# Side-chain replacements in a minibinder against a MaoC family dehydratase

The starting design was an 84-residue minibinder that lay with its third strand paired along a strand of the target, a MaoC family dehydratase from a Chloroflexota bacterium. All structures and binding outcomes described here were computed rather than measured.

Target sequence: MKTVDPTTQTYFDDIDLGDEFEDEWTPDMEQVLGYLGLEGDALGEGGGPTGDGRFTDPEGARKLGFPKPIVPGAFSLSKLTKLVTDWVGTGGSVDFVDVNFRRPVLHDDALKVQGLVTDTEEGDGAGTVKLDIYLENERGERPLQGTAVVQLPRR

Starting binder sequence: MKAVFKNGNLVVYDDDGKELPAMIEHISIEKRRDEDGDIYLVINIRFTYIEDGEEKEGEQEFILTHEDYEKPPKDYSDIADLLR

Co-folded model of the target and the binder:
């Protein structure tokens, strides 16, 4: 399992099917409040978008059947796409992302952010790479799971 | 029912403009090129929402034109940046 180094360019010529790369992420209330724009306000204009407290209030989350407040889906998605863009580097590009939200991401869950090379196709000047991508929590569940299609440069 | 992006979040409204609770189920984002070779984005979001105590499903396509991809509107900038 290789931790992504965003300062290193990945090249099509150097990858193999089944190559894996990862990062780690533990969301918490401070991060969620920052994402929602609630820092510095009692209630920000973007904060509390549903009014039921699912992202910020343990009691609100509990009333909806969640054991803890949940993380906004777009925020979790951004962590998954960051893994891909960091791996691809400035010399490549991300053409397509397709992600299922299988269950909520919970605050304080330690998550692995993972990518796996599932297909490669050589092209002119670059190569197309298909990835499986997912978040995995400590219970072995995958709250977000999907695929990406990227372009990698040749050496 | 109307689904829009607001400050990077999916927000669902009923016909009276009242916000409904919603959960994202699936997102796809694709870069496409038009006949001139200019990039635009096609975003599909499938979601659930609660209306009158009932859980319902919705699906919405958002197309960011080449101009919007180059200079994203404020409410869409976070999602447009996901593929940069």
């Amino acid at each position: 399992m290789k931790t992504v180094d965003p300062t290193t360019q990945t090249y099509f010529d150097d990858i193999d099917l089944g190559d894996e790369f990862e990062d780690e992420w533990t969301p918490d209330m401070e991060q969620v409040l920052g994402y929602l724009g609630l820092e510095g306000d009692a209630l920000g204009e973007g904060g509390g978008p549903t009014g039921d407290g699912r992202f910020t209030d343990p009691e609100g989350a509990r009333k909806l059947g969640f054991p803890k407040p949940i993380v906004p889906g777009a925020f979790s998605l951004s962590k998954l796409t960051k893994l891909v863009t960091d791996w691809v580097g400035t010399g490549g590009s991300v053409d397509f992302v397709d992600v299922n939200f299988r269950r909520p991401v919970l605050h304080d869950d330690a998550l692995k952010v993972q990518g796996l090379v599932t297909d490669t196709e050589e092209g002119d000047g670059a190569g197309t790479v298909k990835l499986d991508i997912y978040l995995e929590n400590e219970r072995g569940e995958r709250p977000l799971q999907g695929t990406a299609v990227v372009q990698l440069p040749r050496r | 029912m109307k689904a829009v992006f607001k400050n990077g979040n999916l927000v669902v409204y009923d016909d009276d403009g009242k916000e409904l609770p919603a959960m994202i189920e699936h997102i796809s984002i694709e870069k496409r090129r038009d006949e001139d070779g200019d990039i635009y984005l096609v975003i599909n979001i499938r979601f659930t929402y609660i209306e009158d105590g009932e859980e319902k499903e919705g699906e919405q396509e958002f197309i960011l034109t080449h101009e919007d991809y180059e200079k994203p509107p404020k409410d869409y900038s976070d999602i447009a940046d996901l593929l940069r």

Backbone hydrogen bonds joined binder Glu25, Ile27, Ile29 and Lys31 to target Phe101, Val99, Val97 and Asp95, respectively. Beside this ladder, binder Ile27 rested against target Leu77 and Phe101, while Leu82, in the binder's second helix, met target Leu77, Ser78 and Thr81.

## 1. Asn7Ser

Asn7, in a binder loop, had no consistent contact with the target. With serine there, predicted affinity was essentially unchanged, and the starting design remained the running best. The serine only grazed target Tyr35 and Leu36, probably too lightly to matter.

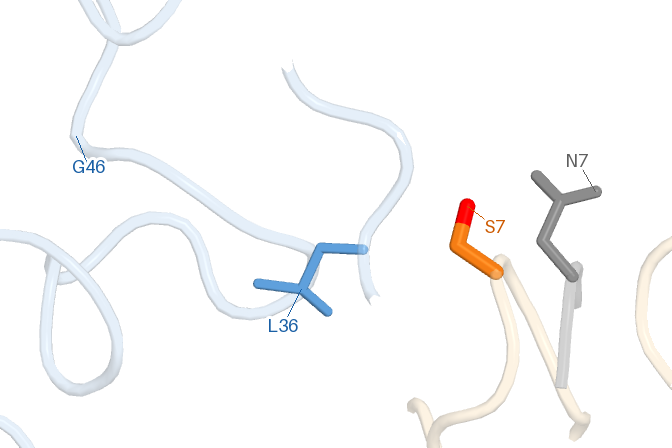
Asn7Ser, with the old side chain in gray, the new one in orange, and target Leu36 and Gly46 in blue. In every panel, a dashed line is a polar contact in that particular model; the text goes by what most predictions agree on, which may be fewer bonds.

## 2. His26Gln

His26, on the binder's pairing strand, hydrogen-bonded to target Asp98 and lay against Asp98, Val99 and Asn100. The glutamine design scored level with the running best and was set aside. Glutamine kept the hydrogen bond but lost the packing, suggesting that the ring's contacts were dispensable.

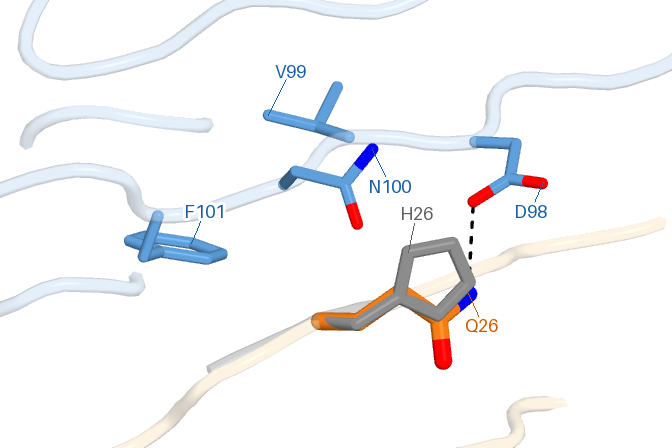
His26Gln beside target Asp98, Val99, Asn100 and Phe101.

## 3. His26Tyr

The same histidine, lying over target Asp98 to Asn100, was next replaced by tyrosine. Computed binding hardly moved, so histidine stayed. Tyrosine reproduced both the hydrogen bond and the packing, although binder Gly8 lost its backbone hydrogen bond to target Tyr35. The position appeared to accept quite different hydrogen-bonding side chains.

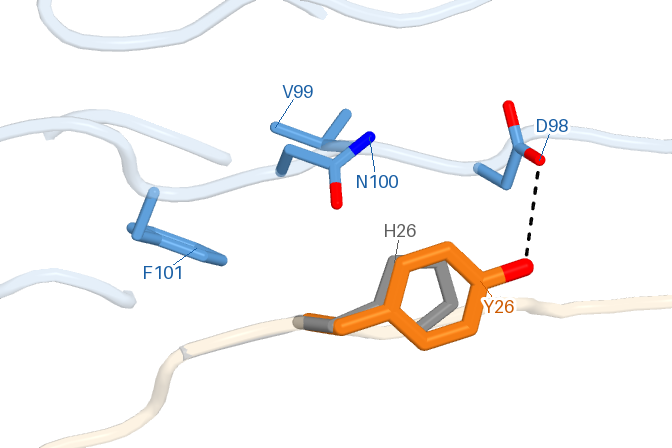
His26Tyr beside target Asp98, Val99, Asn100 and Phe101.

## 4. Glu25Arg

Binder Glu25 paired with target Phe101 through its backbone. Reversing its charge was predicted to strengthen binding, and this design became the running best. Arginine made the same backbone bond, while elsewhere binder Asn9 settled against target Phe55. The new side chain found no steady partner, so the contacts offered no direct explanation.

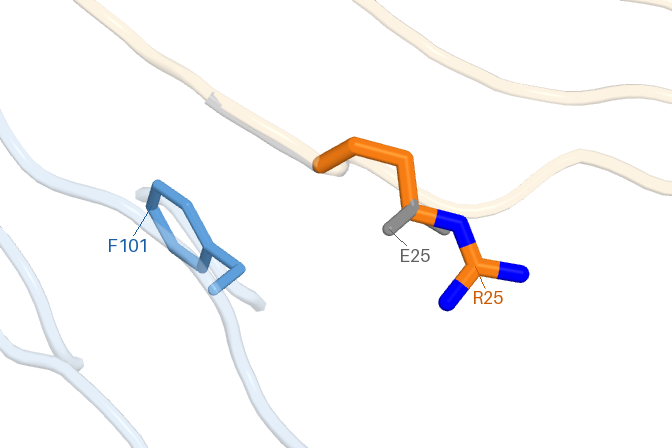
Glu25Arg next to target Phe101.

## 5. Ser28Thr

On the pairing strand, binder Ser28 touched target Phe96 and Asp98. Threonine left predicted affinity about where it was and was not kept. It met the same partners, while binder His26 lost contact with target Val99. Although β-branched residues generally suit strands, the extra methyl group seemed to add little.

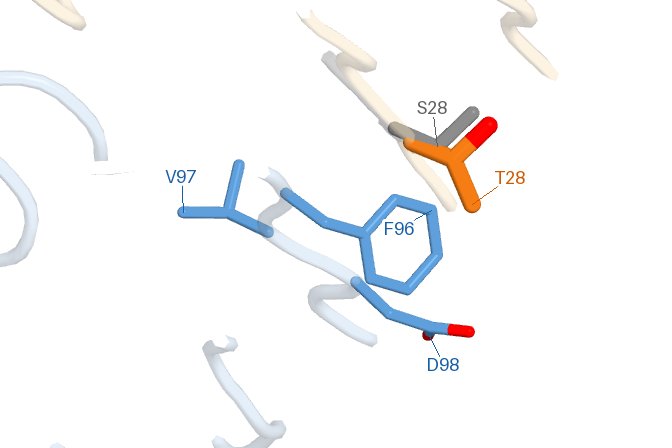
Ser28Thr with target Phe96, Val97 and Asp98.

## 6. Ala22Ile/Ile29Arg

Both binder strand residues made backbone hydrogen bonds, Ala22 to target Arg54 and Ile29 to target Val97. The double replacement scored below the running best and was dropped. Both bonds survived, and Arg29 added one to the backbone of target Val94. However, binder Lys31 lost its own bond to that residue, and binder Ser28 and Leu82 lost contact with target Phe96 and Thr81, respectively. A long, charged side chain may have disturbed this largely nonpolar region, but neither replacement was tested alone.

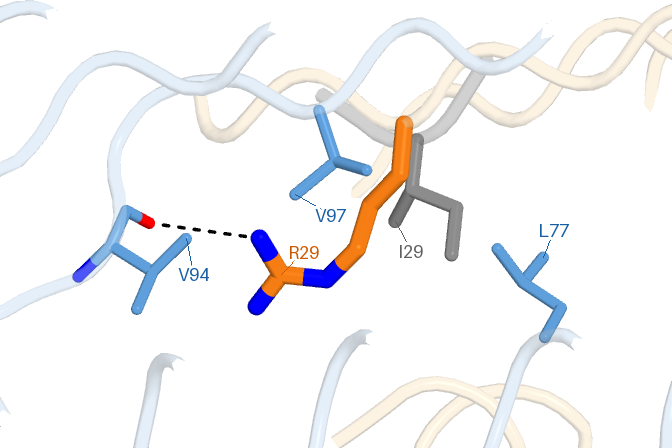
Ile29Arg among target Leu77, Val94 and Val97.

## 7. Ile79Phe

Ile79, in the binder's second helix, made no lasting contact with the target. Phenylalanine produced no clear change in computed binding, and the running best stood. The larger side chain reached target Leu77, and binder Asp78 gained a hydrogen bond to target Tyr35, apparently without net benefit.

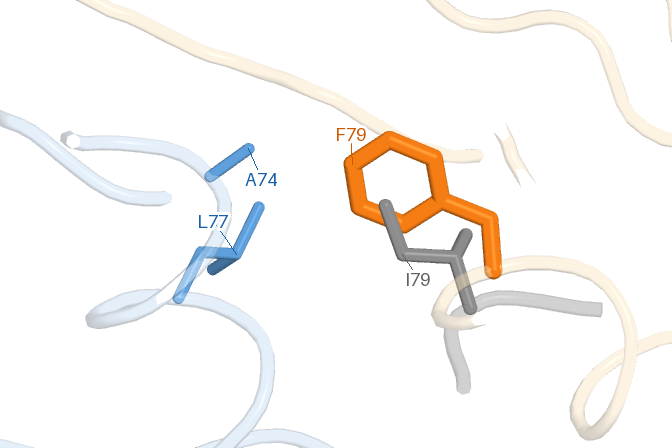
Ile79Phe near target Ala74 and Leu77.

## 8. Ala22Glu

Binder Ala22 held target Arg54 through a backbone hydrogen bond. The glutamate design scored alongside the running best and was not adopted. The bond persisted, but no salt bridge to the arginine appeared, which may explain why the added charge made little difference.

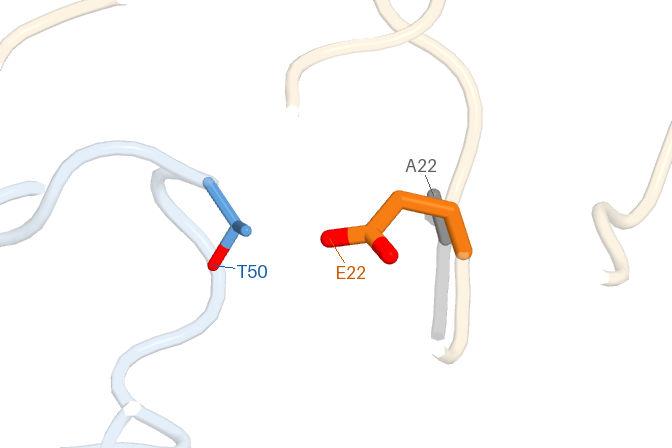
Ala22Glu near target Thr50.

## 9. Ile27Lys

Midway along the pairing strand, binder Ile27 nestled against target Leu77 and Phe101 and bonded to the backbone of target Val99. Predicted affinity was lower with lysine, so isoleucine was retained. Lysine kept all these contacts; elsewhere, binder Asp78 met target Ala74 and binder Gly8 lost its bond to target Tyr35. The likely cost was placing a charge between hydrophobic side chains, where it would shed water without compensation.

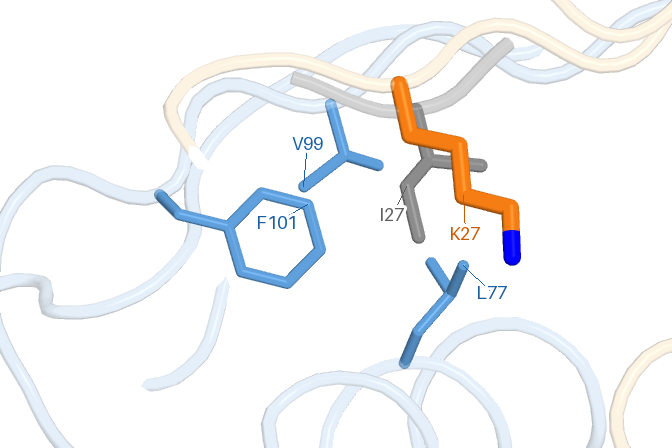
Ile27Lys among target Leu77, Val99 and Phe101.

## 10. Asn9Phe

In the running best, Asn9 on the binder's second strand lay against target Pro49 and Phe55. Its replacement was predicted to weaken binding and was discarded. Phenylalanine kept both partners and also reached target Leu36 and Pro72, while binder Glu19 no longer leaned on target Thr50. The bulky ring may have crowded the site despite making wider contact.

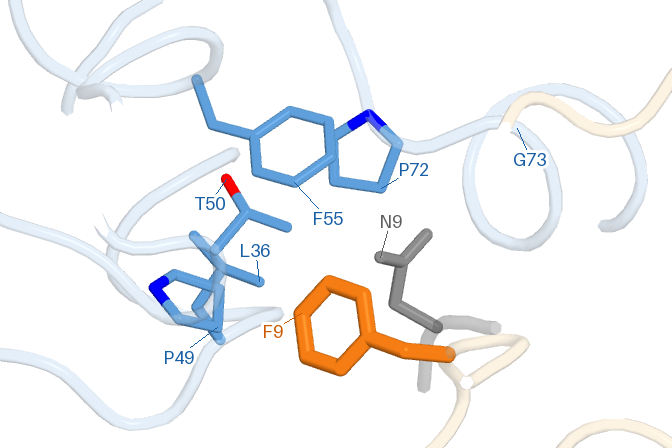
Asn9Phe with target Leu36, Pro49, Thr50, Phe55, Pro72 and Gly73.

## 11. Asp78Ala/Ile79Phe

In the binder's second helix, Asp78 touched target Ser78, whereas Ile79 had no regular partner. Computed binding went up when both were replaced, and the pair joined Arg25 in the running best. Ala78 sat against target Tyr35 and Ala74, while Phe79 only brushed target Leu77. Because Ile79Phe alone had been neutral, the gain appeared to require Asp78Ala, either by itself or together with the phenylalanine. A small, helix-favoring residue plausibly suited this fairly nonpolar patch better than a carboxylate.

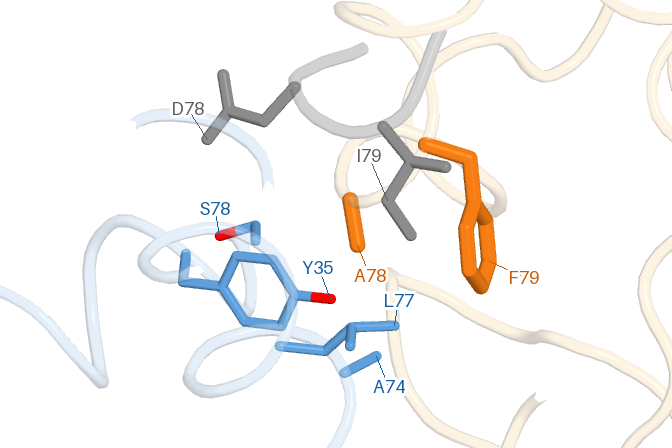
Asp78Ala/Ile79Phe, with the old binder laid onto the new pose, beside target Tyr35, Ala74, Leu77 and Ser78.

## 12. Ser28Thr

Binder Ser28, still against target Phe96 and Asp98, was replaced in the updated background. Predicted affinity was again similar, and serine stayed. As before, threonine kept both partners and binder His26 slipped from target Val99, suggesting that the helix changes had not altered this site's preferences.

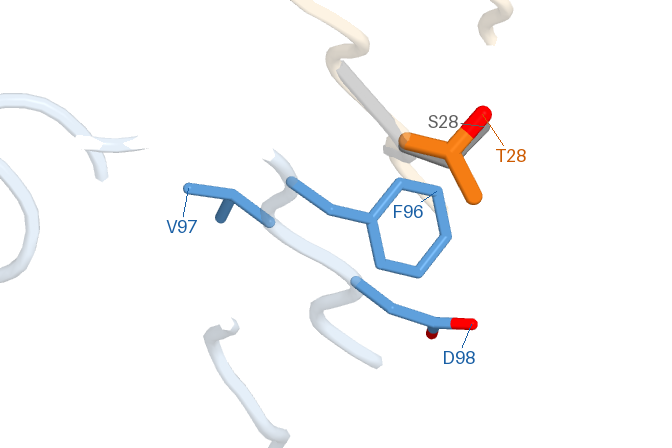
Ser28Thr alongside target Phe96, Val97 and Asp98.

## 13. Arg25Lys

Binder Arg25, bonded through its backbone to target Phe101, was exchanged for another positive residue. The design scored on a par with the running best, which kept arginine. Lysine preserved the backbone bond, so the guanidinium group seemed unnecessary.

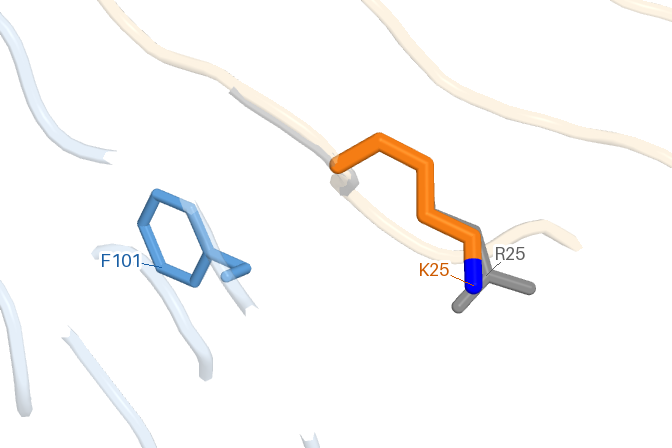
Arg25Lys next to target Phe101.

## 14. Asn7Gly/Arg25Gln

The binder's loop residue Asn7 now skimmed target Tyr35 and Leu36, while its Arg25 paired with target Phe101. Computed binding held steady with both replaced, and neither change was carried forward. Gly7 faintly touched target Leu36, Gln25 kept the backbone bond, and binder Phe5 met target Ala74. Unless the replacements offset each other, position 25 did not need a positive charge.

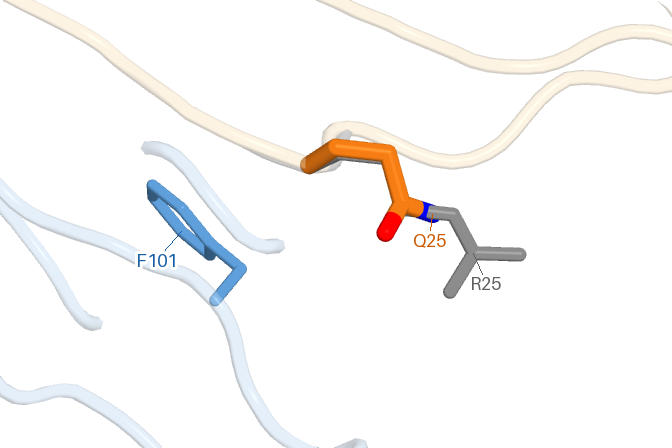
Arg25Gln next to target Phe101.

## 15. Arg25Glu/Glu30Asp

This design restored the binder's original glutamate opposite target Phe101 and shortened its Glu30, a strand residue in marginal contact with target Asp95 and Phe96. Predicted affinity was comparable, leaving the running best in place. Both positions kept their contacts. That glutamate was tolerated here cautioned against reading design 4 as a simple charge effect.

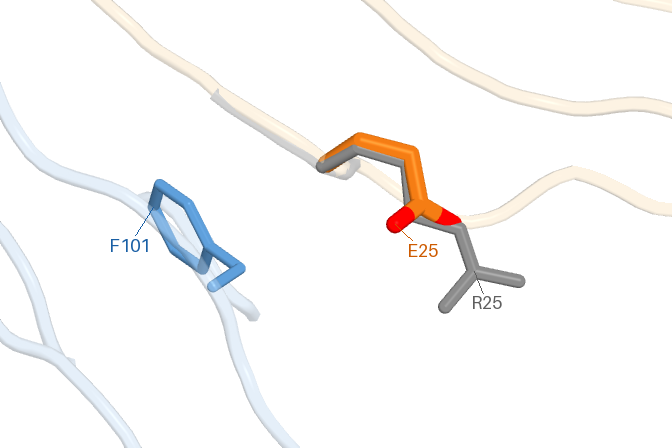
Arg25Glu next to target Phe101.

## 16. Pro72His

Pro72 lay in a binder loop without stable contact with the target. The histidine design scored above the running best and took its place. His72 had no steady target partner either, but binder Asp81 now rested against target Thr81 and hydrogen-bonded to it and to the backbone of target Lys82. Removing proline's backbone constraint may have let the nearby helix settle differently.

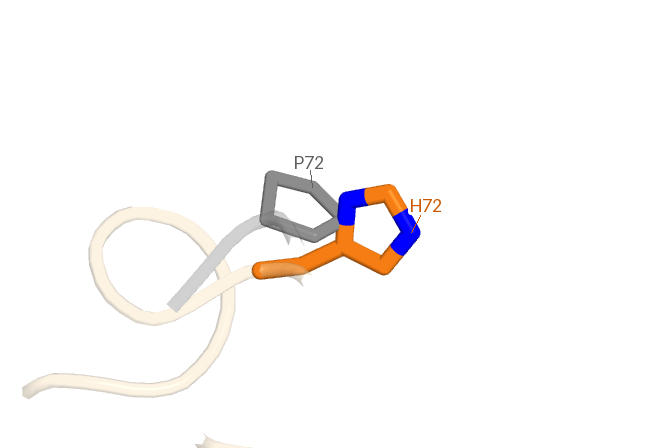
Pro72His, with no target residue close enough to be drawn.

## 17. Arg25Gln

Binder Arg25, still paired with target Phe101, was this time replaced by glutamine alone. Computed binding was much the same, and arginine was retained. The backbone bond remained, but binder Asp81 lost its contacts with target Thr81 and Lys82. Their loss at no evident cost left them a doubtful explanation for design 16.

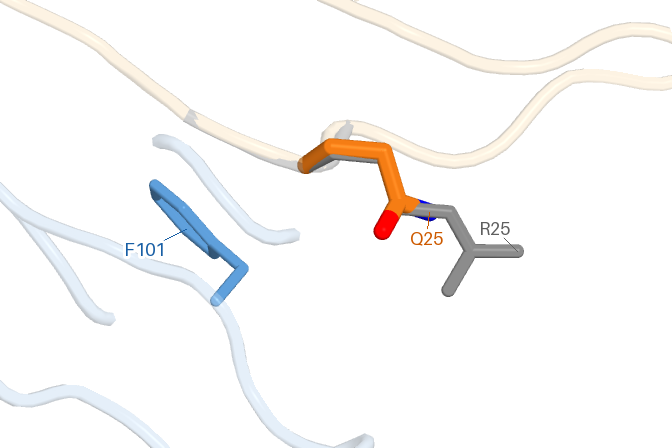
Arg25Gln beside target Phe101.

## The final design and the target's preferences

Design 16 was the best overall, carrying Glu25Arg/Pro72His/Asp78Ala/Ile79Phe. Its predicted affinity was far higher than that of the starting design, and its interface was modelled with confidence.

Final binder sequence: MKAVFKNGNLVVYDDDGKELPAMIRHISIEKRRDEDGDIYLVINIRFTYIEDGEEKEGEQEFILTHEDYEKHPKDYSAFADLLR

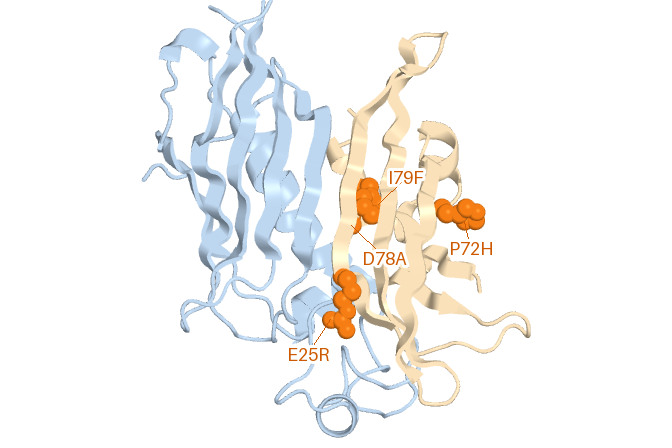
The final complex, with the target in pale blue, the binder in pale orange, and side chains that differ from the start as orange spheres.

The predictions favored a binder whose positions 25, 27, 29 and 31 paired through the backbone with the target strand from Asp95 to Phe101. They preferred hydrophobic isoleucine at binder position 27, against target Leu77 and Phe101, and less certainly at 29. Binder position 26 accepted histidine, glutamine or tyrosine, each hydrogen-bonded to target Asp98, and position 28 accepted serine or threonine. Position 25 tolerated varied polar side chains, despite arginine's early advantage.

In the binder's second helix, the predictions favored a small, uncharged residue at 78 facing target Ala74, tested only alongside Phe79, with binder Asp81 and Leu82 lying against target Thr81. Histidine was preferred to proline at binder position 72, probably for indirect reasons. The changes to avoid, by these predictions, were lysine at 27, a bulky ring at 9, and isoleucine at 22 combined with arginine at 29.